Q: The target is a periplasmic heavy metal sensor from Cytophagales.

Target sequence: MKKSFIILALVSLSAASAHAQVPAPTAAMQAAVSSQTQRLTQELGLSADQQTRLRKVLLLTRQHMDADRAAHQGDPAGLQTAMAFDRAKSDELIRGVLTPAQYVRYQQNKAARIGQLHTVAH

Starting binder sequence: MFEKILKLLENLARELVWDYEADEWELEVEKKDGKIKVRLEVKKDGVKLINEYENGKSKLKIEGKYKNKVQAEELIDILKEVAKIINEIVKKLQ

A: All structures and binding outcomes here are computed predictions, with no experiments behind them.

Q: Would the binder swap E74V tighten or loosen the grip on the target?

A: Neither, likely: predicted binding is about the same. In the binder's second helix, E74 rests against target A32, while valine only grazes target A28. The glutamate seems dispensable, but the starting design remains the incumbent.

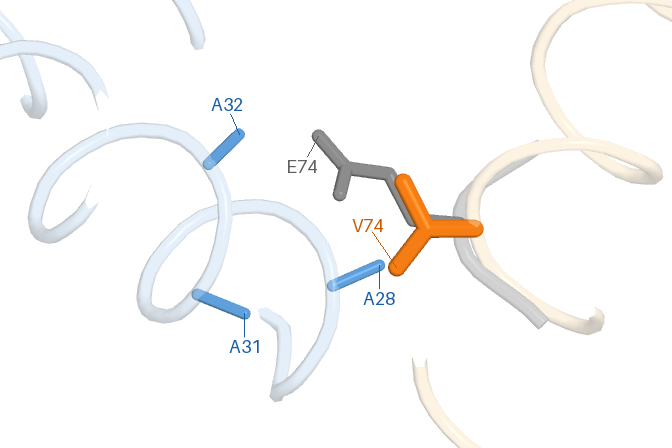
E74V near target A28, A31 and A32, with the old side chain gray, the new one orange and target residues blue. Only one of the repeated predictions is pictured each time, with dashes for its possible hydrogen bonds; a bond that most other predictions lack is treated as absent in the text.

Q: Does R14K with W18K weaken the interaction?

A: Yes, it is predicted to. In the first helix, R14 lies against target I114 and L117, and W18 against target R87, Y106 and K110. The mutant cannot be placed reliably on the target. Lysines may cover that surface poorly, though neither swap can be blamed alone.

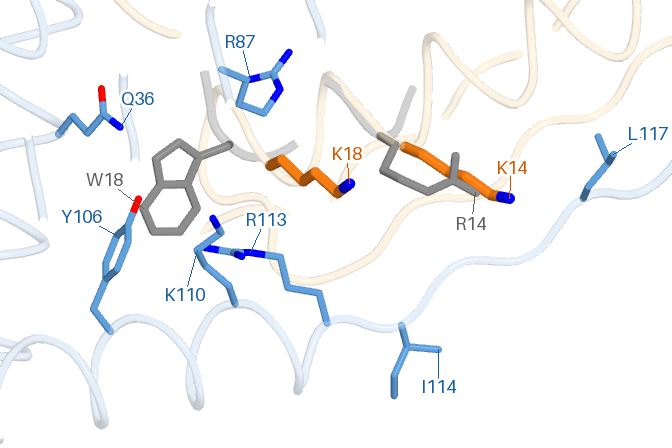
R14K and W18K beside target R87, Y106, K110, I114 and L117.

Q: L6E, E30K and I89W: good idea or bad idea for binding?

A: Bad idea; predicted binding drops. L6 in the first helix meets target T119, E30 in the first strand meets target H122, and I89 in the second helix meets target P76. No dependable bound structure emerges to show which change matters.

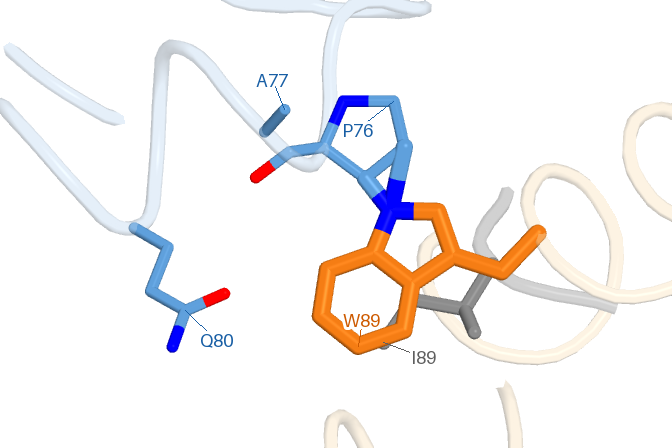
I89W near target P76, A77 and Q80.

Q: Would W25V plus E74Y tighten or loosen the grip?

A: Tighten it, by prediction, making this mutant the incumbent. In the first strand, V25 keeps tryptophan's contact with target L117 and adds backbone hydrogen bonds to target Q116 and H118. Y74 reaches beyond target A32 to A28, M29 and R62. Valine's preference for strands and tyrosine's broad ring could both contribute.

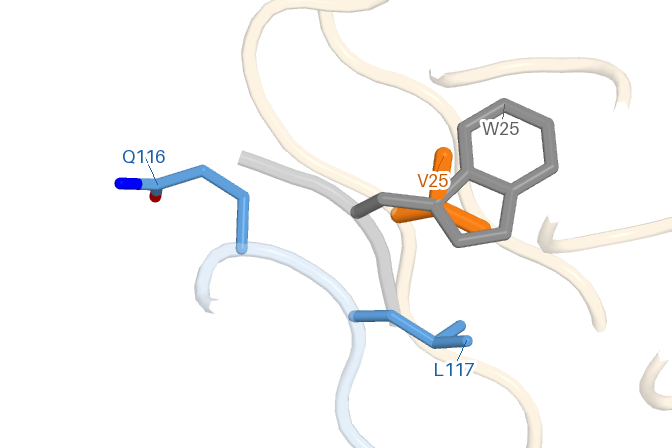
W25V beside target Q116 and L117.

Q: Does I89V weaken the interaction?

A: Yes, the modelled interaction weakens. Both side chains touch target P76, but binder E88 loses its contact there, and binder L8 loses its backbone hydrogen bond to target Q80. Isoleucine's extra carbon may seat the second helix better.

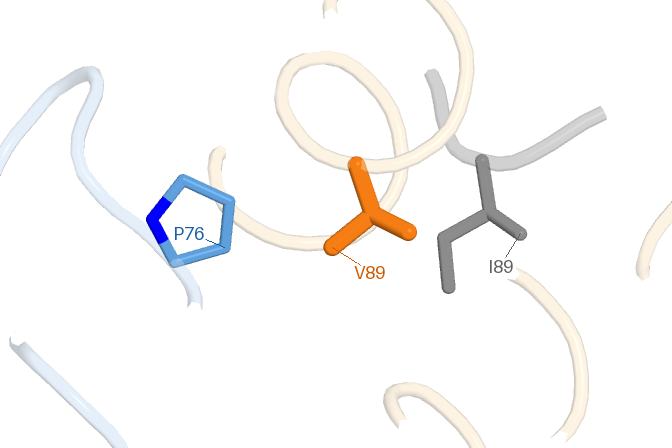
I89V next to target P76.

Q: A13M with W18M: good or bad for binding?

A: Bad; expected affinity falls. In the first helix, M13 touches target L117 as alanine does. M18 keeps target R87 and K110 but loses I114. The large tryptophan ring may span that patch better, though A13M could share the blame.

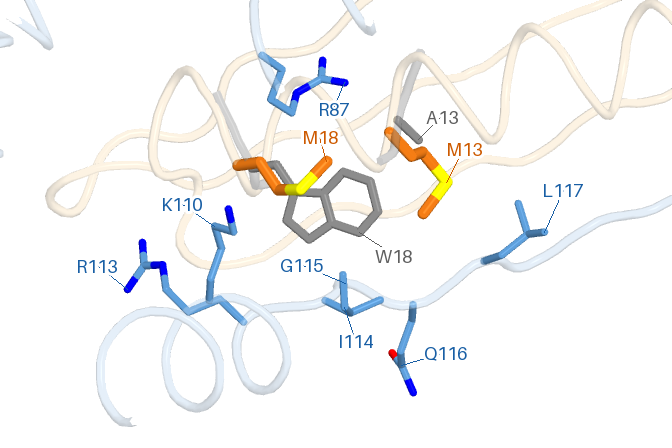
A13M and W18M among target R87, K110, I114 and L117.

Q: Would L8Y, V17S and K92E tighten or loosen the hold?

A: Loosen it, the predictions say. Y8 preserves leucine's contacts with target A77 and Q80, and E92 settles against target P76, which lysine only skims. S17 trades valine's packing against target R113 and I114 for a hydrogen bond to the R113 backbone. That lost nonpolar contact is one possible cause.

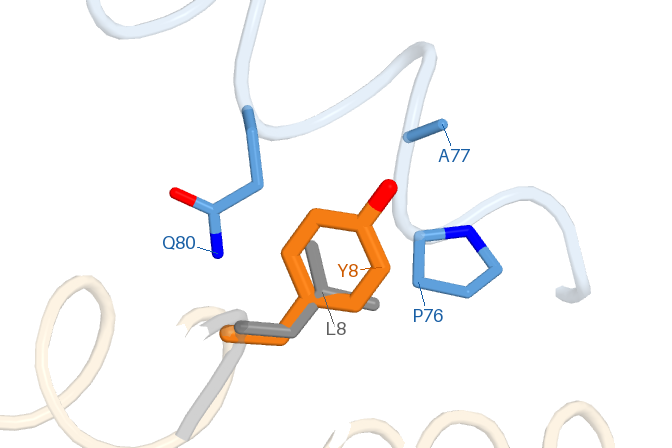
L8Y near target P76, A77 and Q80.

Q: Does I85R with L93Y weaken the interaction?

A: No, the predicted interaction tightens, and both second-helix swaps join the incumbent. R85 lies against target L79 as isoleucine does, plausibly using its long carbon stem. Y93 brushes target P76 and A77, where leucine has no lasting contact. Elsewhere, binder E21 and E28 gain hydrogen bonds to target R113 and H122, respectively, while binder E15 loses its salt bridge to target R87. No single cause stands out.

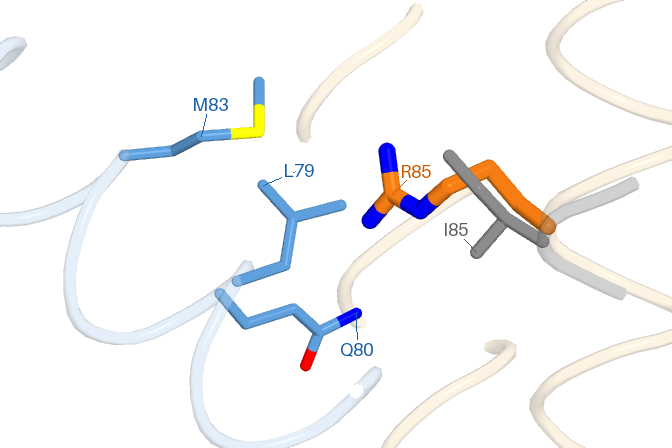
I85R beside target L79, Q80 and M83.

Q: L8E, E21G and K84E: good idea or bad?

A: Bad; computed binding drops sharply, with no trustworthy bound arrangement. In the incumbent, L8 contacts target A77 and Q80, and K84 hardly reaches target Q73. The loop residue E21 forms a salt bridge with target R39 and hydrogen bonds with Q36 and R113. Removing that side chain or putting a charge at position 8 could each be costly.

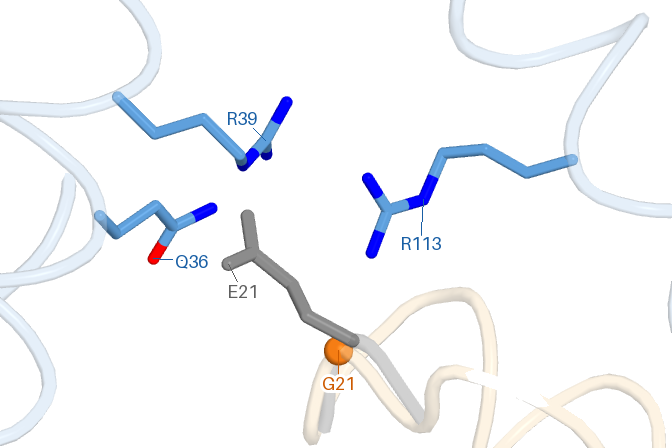
E21G near target Q36, R39 and R113, with the mutant laid onto the earlier design's pose.

Q: Would F2G, Y20E and E21W tighten or loosen the grip?

A: Tighten it, in the model, so all three carry forward. Position 2 makes no consistent target contact either way. At the end of the first helix, Y20 hydrogen-bonds to target R69, whereas E20 forms salt bridges with target R39 and R113. W21 leaves glutamate's partners and lies against target R69. The acid and the aromatic roughly trade roles, so a negative charge still faces target R39. The gain belongs to the set as a whole.

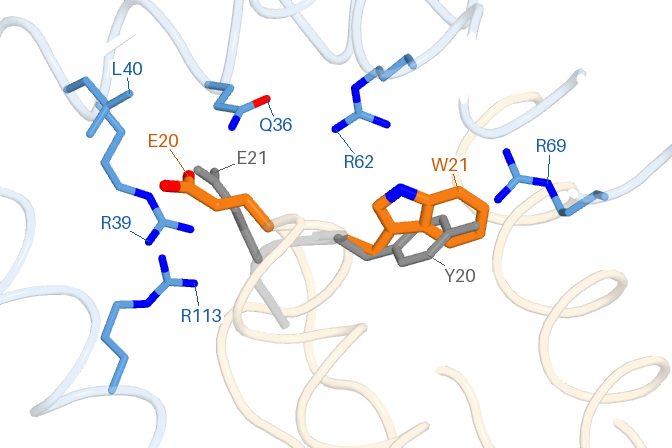
Y20E and E21W among target Q36, R39, R62, R69 and R113.

Q: Does L27V weaken the interaction?

A: Yes, and the predicted loss is large. Both residues pair through their backbones with target H118 and V120 and touch T119, so the contacts leave this first-strand result unexplained.

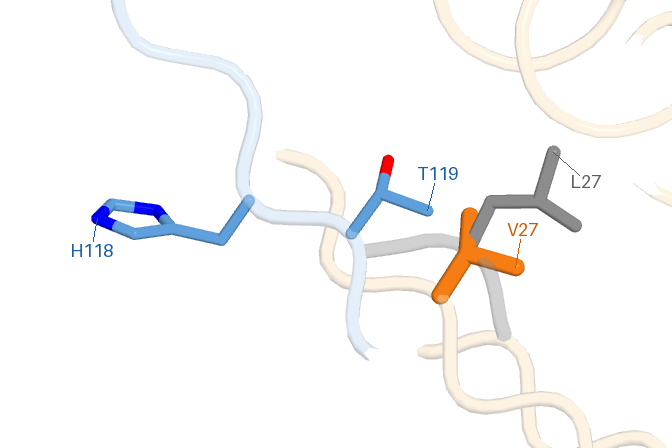
L27V beside target H118 and T119.

Q: Is E88H a good or bad idea for binding?

A: Bad; predicted affinity falls steeply. In the second helix, E88 lightly touches target Q73, G74 and P76, and histidine grazes only P76. Binder L8 and N11 also lose their hydrogen bonds to target Q80, suggesting an effect that spreads to the first helix.

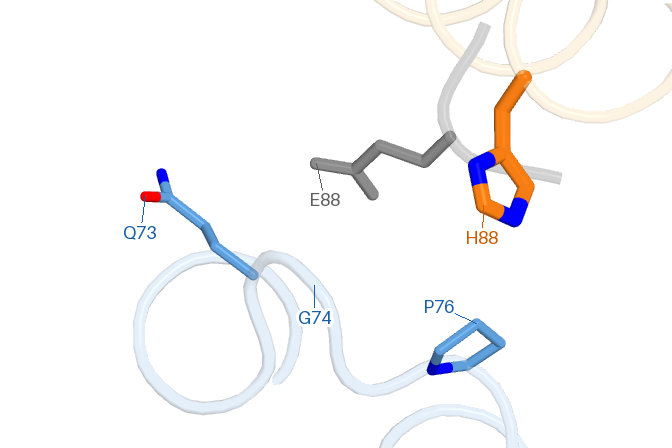
E88H near target Q73, G74 and P76.

Q: Would D45H with K92Y tighten or loosen the hold?

A: It is expected to loosen it. The loop residue D45 has no regular target partner, and histidine just skims target S35. Y92 keeps lysine's contact with target P76 but lacks its hydrogen bond to the G74 backbone, which may account for part of the loss.

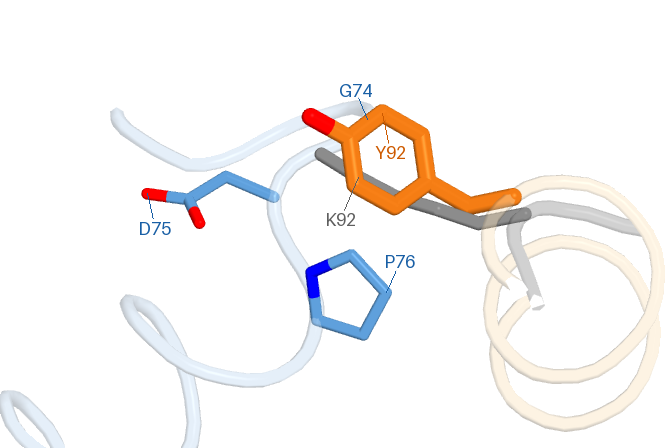
K92Y beside target G74, D75 and P76.

Q: Do L12V and V17I weaken the interaction?

A: Yes, greatly, by prediction. In the first helix, V12 loses leucine's faint contact with target Q80, while I17 keeps valine's partners, target R113 and I114. Binder L8 and N11 again lose their hydrogen bonds to target Q80. The helix may sit differently, through either swap.

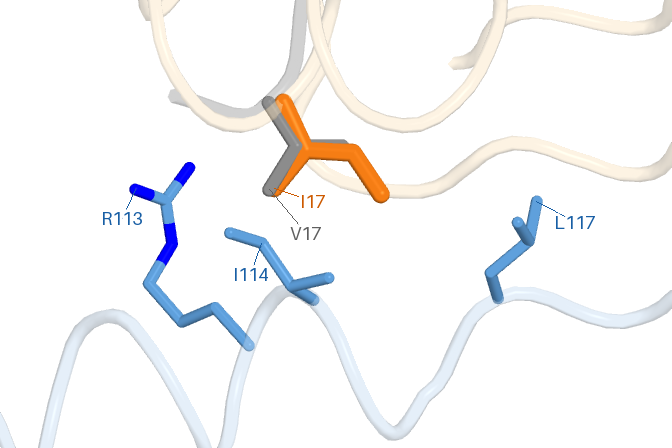
V17I near target R113, I114 and L117.

Q: V17Y: good idea or bad?

A: Bad; modelled binding is far weaker. Tyrosine retains target R113 and I114 and adds Q116 and L117, while binder W18 loses its backbone hydrogen bond to target K110. Touching more residues need not mean fitting better, and the ring may be too bulky here.

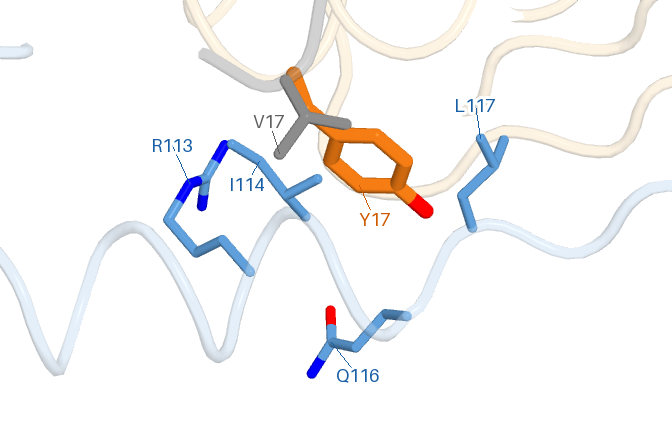
V17Y among target R113, I114, Q116 and L117.

Q: Would W21E tighten or loosen the grip?

A: Tighten it, as computed, and this mutant becomes the incumbent. Tryptophan rests on target R69, whereas the restored glutamate regains the salt bridge to target R39 and hydrogen bonds to Q36 and R113. Binder E20 now pairs with target R62. Neighboring acids appear to suit this arginine-rich patch, so the earlier gain probably comes despite E21W.

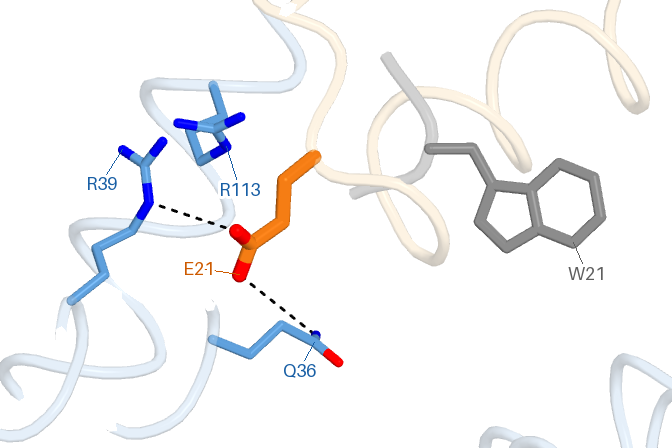
W21E near target Q36, R39 and R113, with the old binder laid onto the new pose.

Q: Does L8E with W18K weaken the interaction?

A: Yes, it is predicted to weaken severely, and no reliable complex emerges. In the incumbent, L8 sits against target A77 and Q80, and W18 against target R87 and I114. Charged replacements probably pack poorly, and target R87 might repel lysine, but neither swap is isolated.

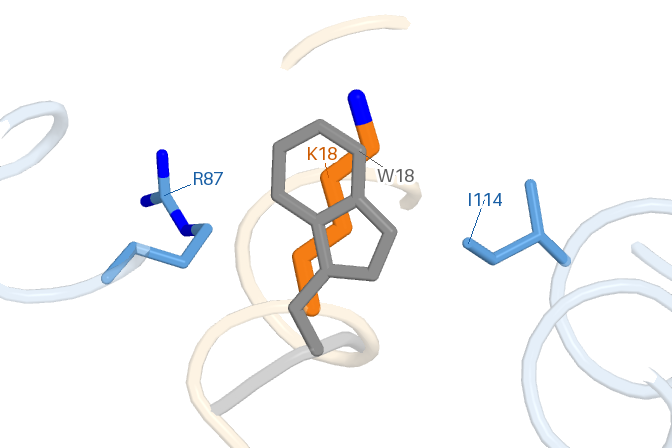
W18K beside target R87 and I114.

Q: Which design comes out best overall?

A: The incumbent carrying F2G, Y20E, W25V, E74Y, I85R and L93Y, with E21 as in the start. Its predicted binding is far better than the starting design's, and its interface is modelled with confidence.

Its sequence: MGEKILKLLENLARELVWDEEADEVELEVEKKDGKIKVRLEVKKDGVKLINEYENGKSKLKIEGKYKNKVQAEYLIDILKEVAKRINEIVKKYQ

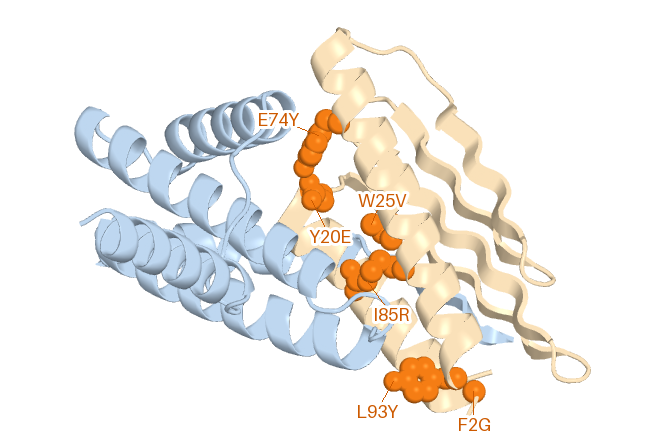
The whole final complex, with the target pale blue, the binder pale orange and side chains that differ from the start as orange spheres.

Q: What does this target want from a binder?

A: The predictions favor acids facing its arginines: binder E15 and D19 at target R87, E20 at target R62, E21 at target R39, and E81 at target R69. Of these, only E21 is supported by a single swap.

They also favor a binder strand, through V25, L27 and V29, whose backbone pairs with target H118, V120 and H122. Position 27 does much better with leucine than valine.

In the first helix, the preferred packing uses leucine at 8 against target A77 and Q80, a compact valine at 17 against target R113 and I114, and tryptophan at 18 across target R87 and I114. In the second, E88, I89 and K92 suit the target's G74 to P76 stretch. Binder Y74 by target A28 and A32, and binder R85 by target L79, belong to improved mutants, though their evidence, like that for positions 8, 18 and 25, comes from combined swaps.

The predictions argue against shortening L27 or I89, putting histidine at 88, or placing a large ring at 17 or 21. More tentatively, they disfavor replacing L8 or W18 with a charged side chain.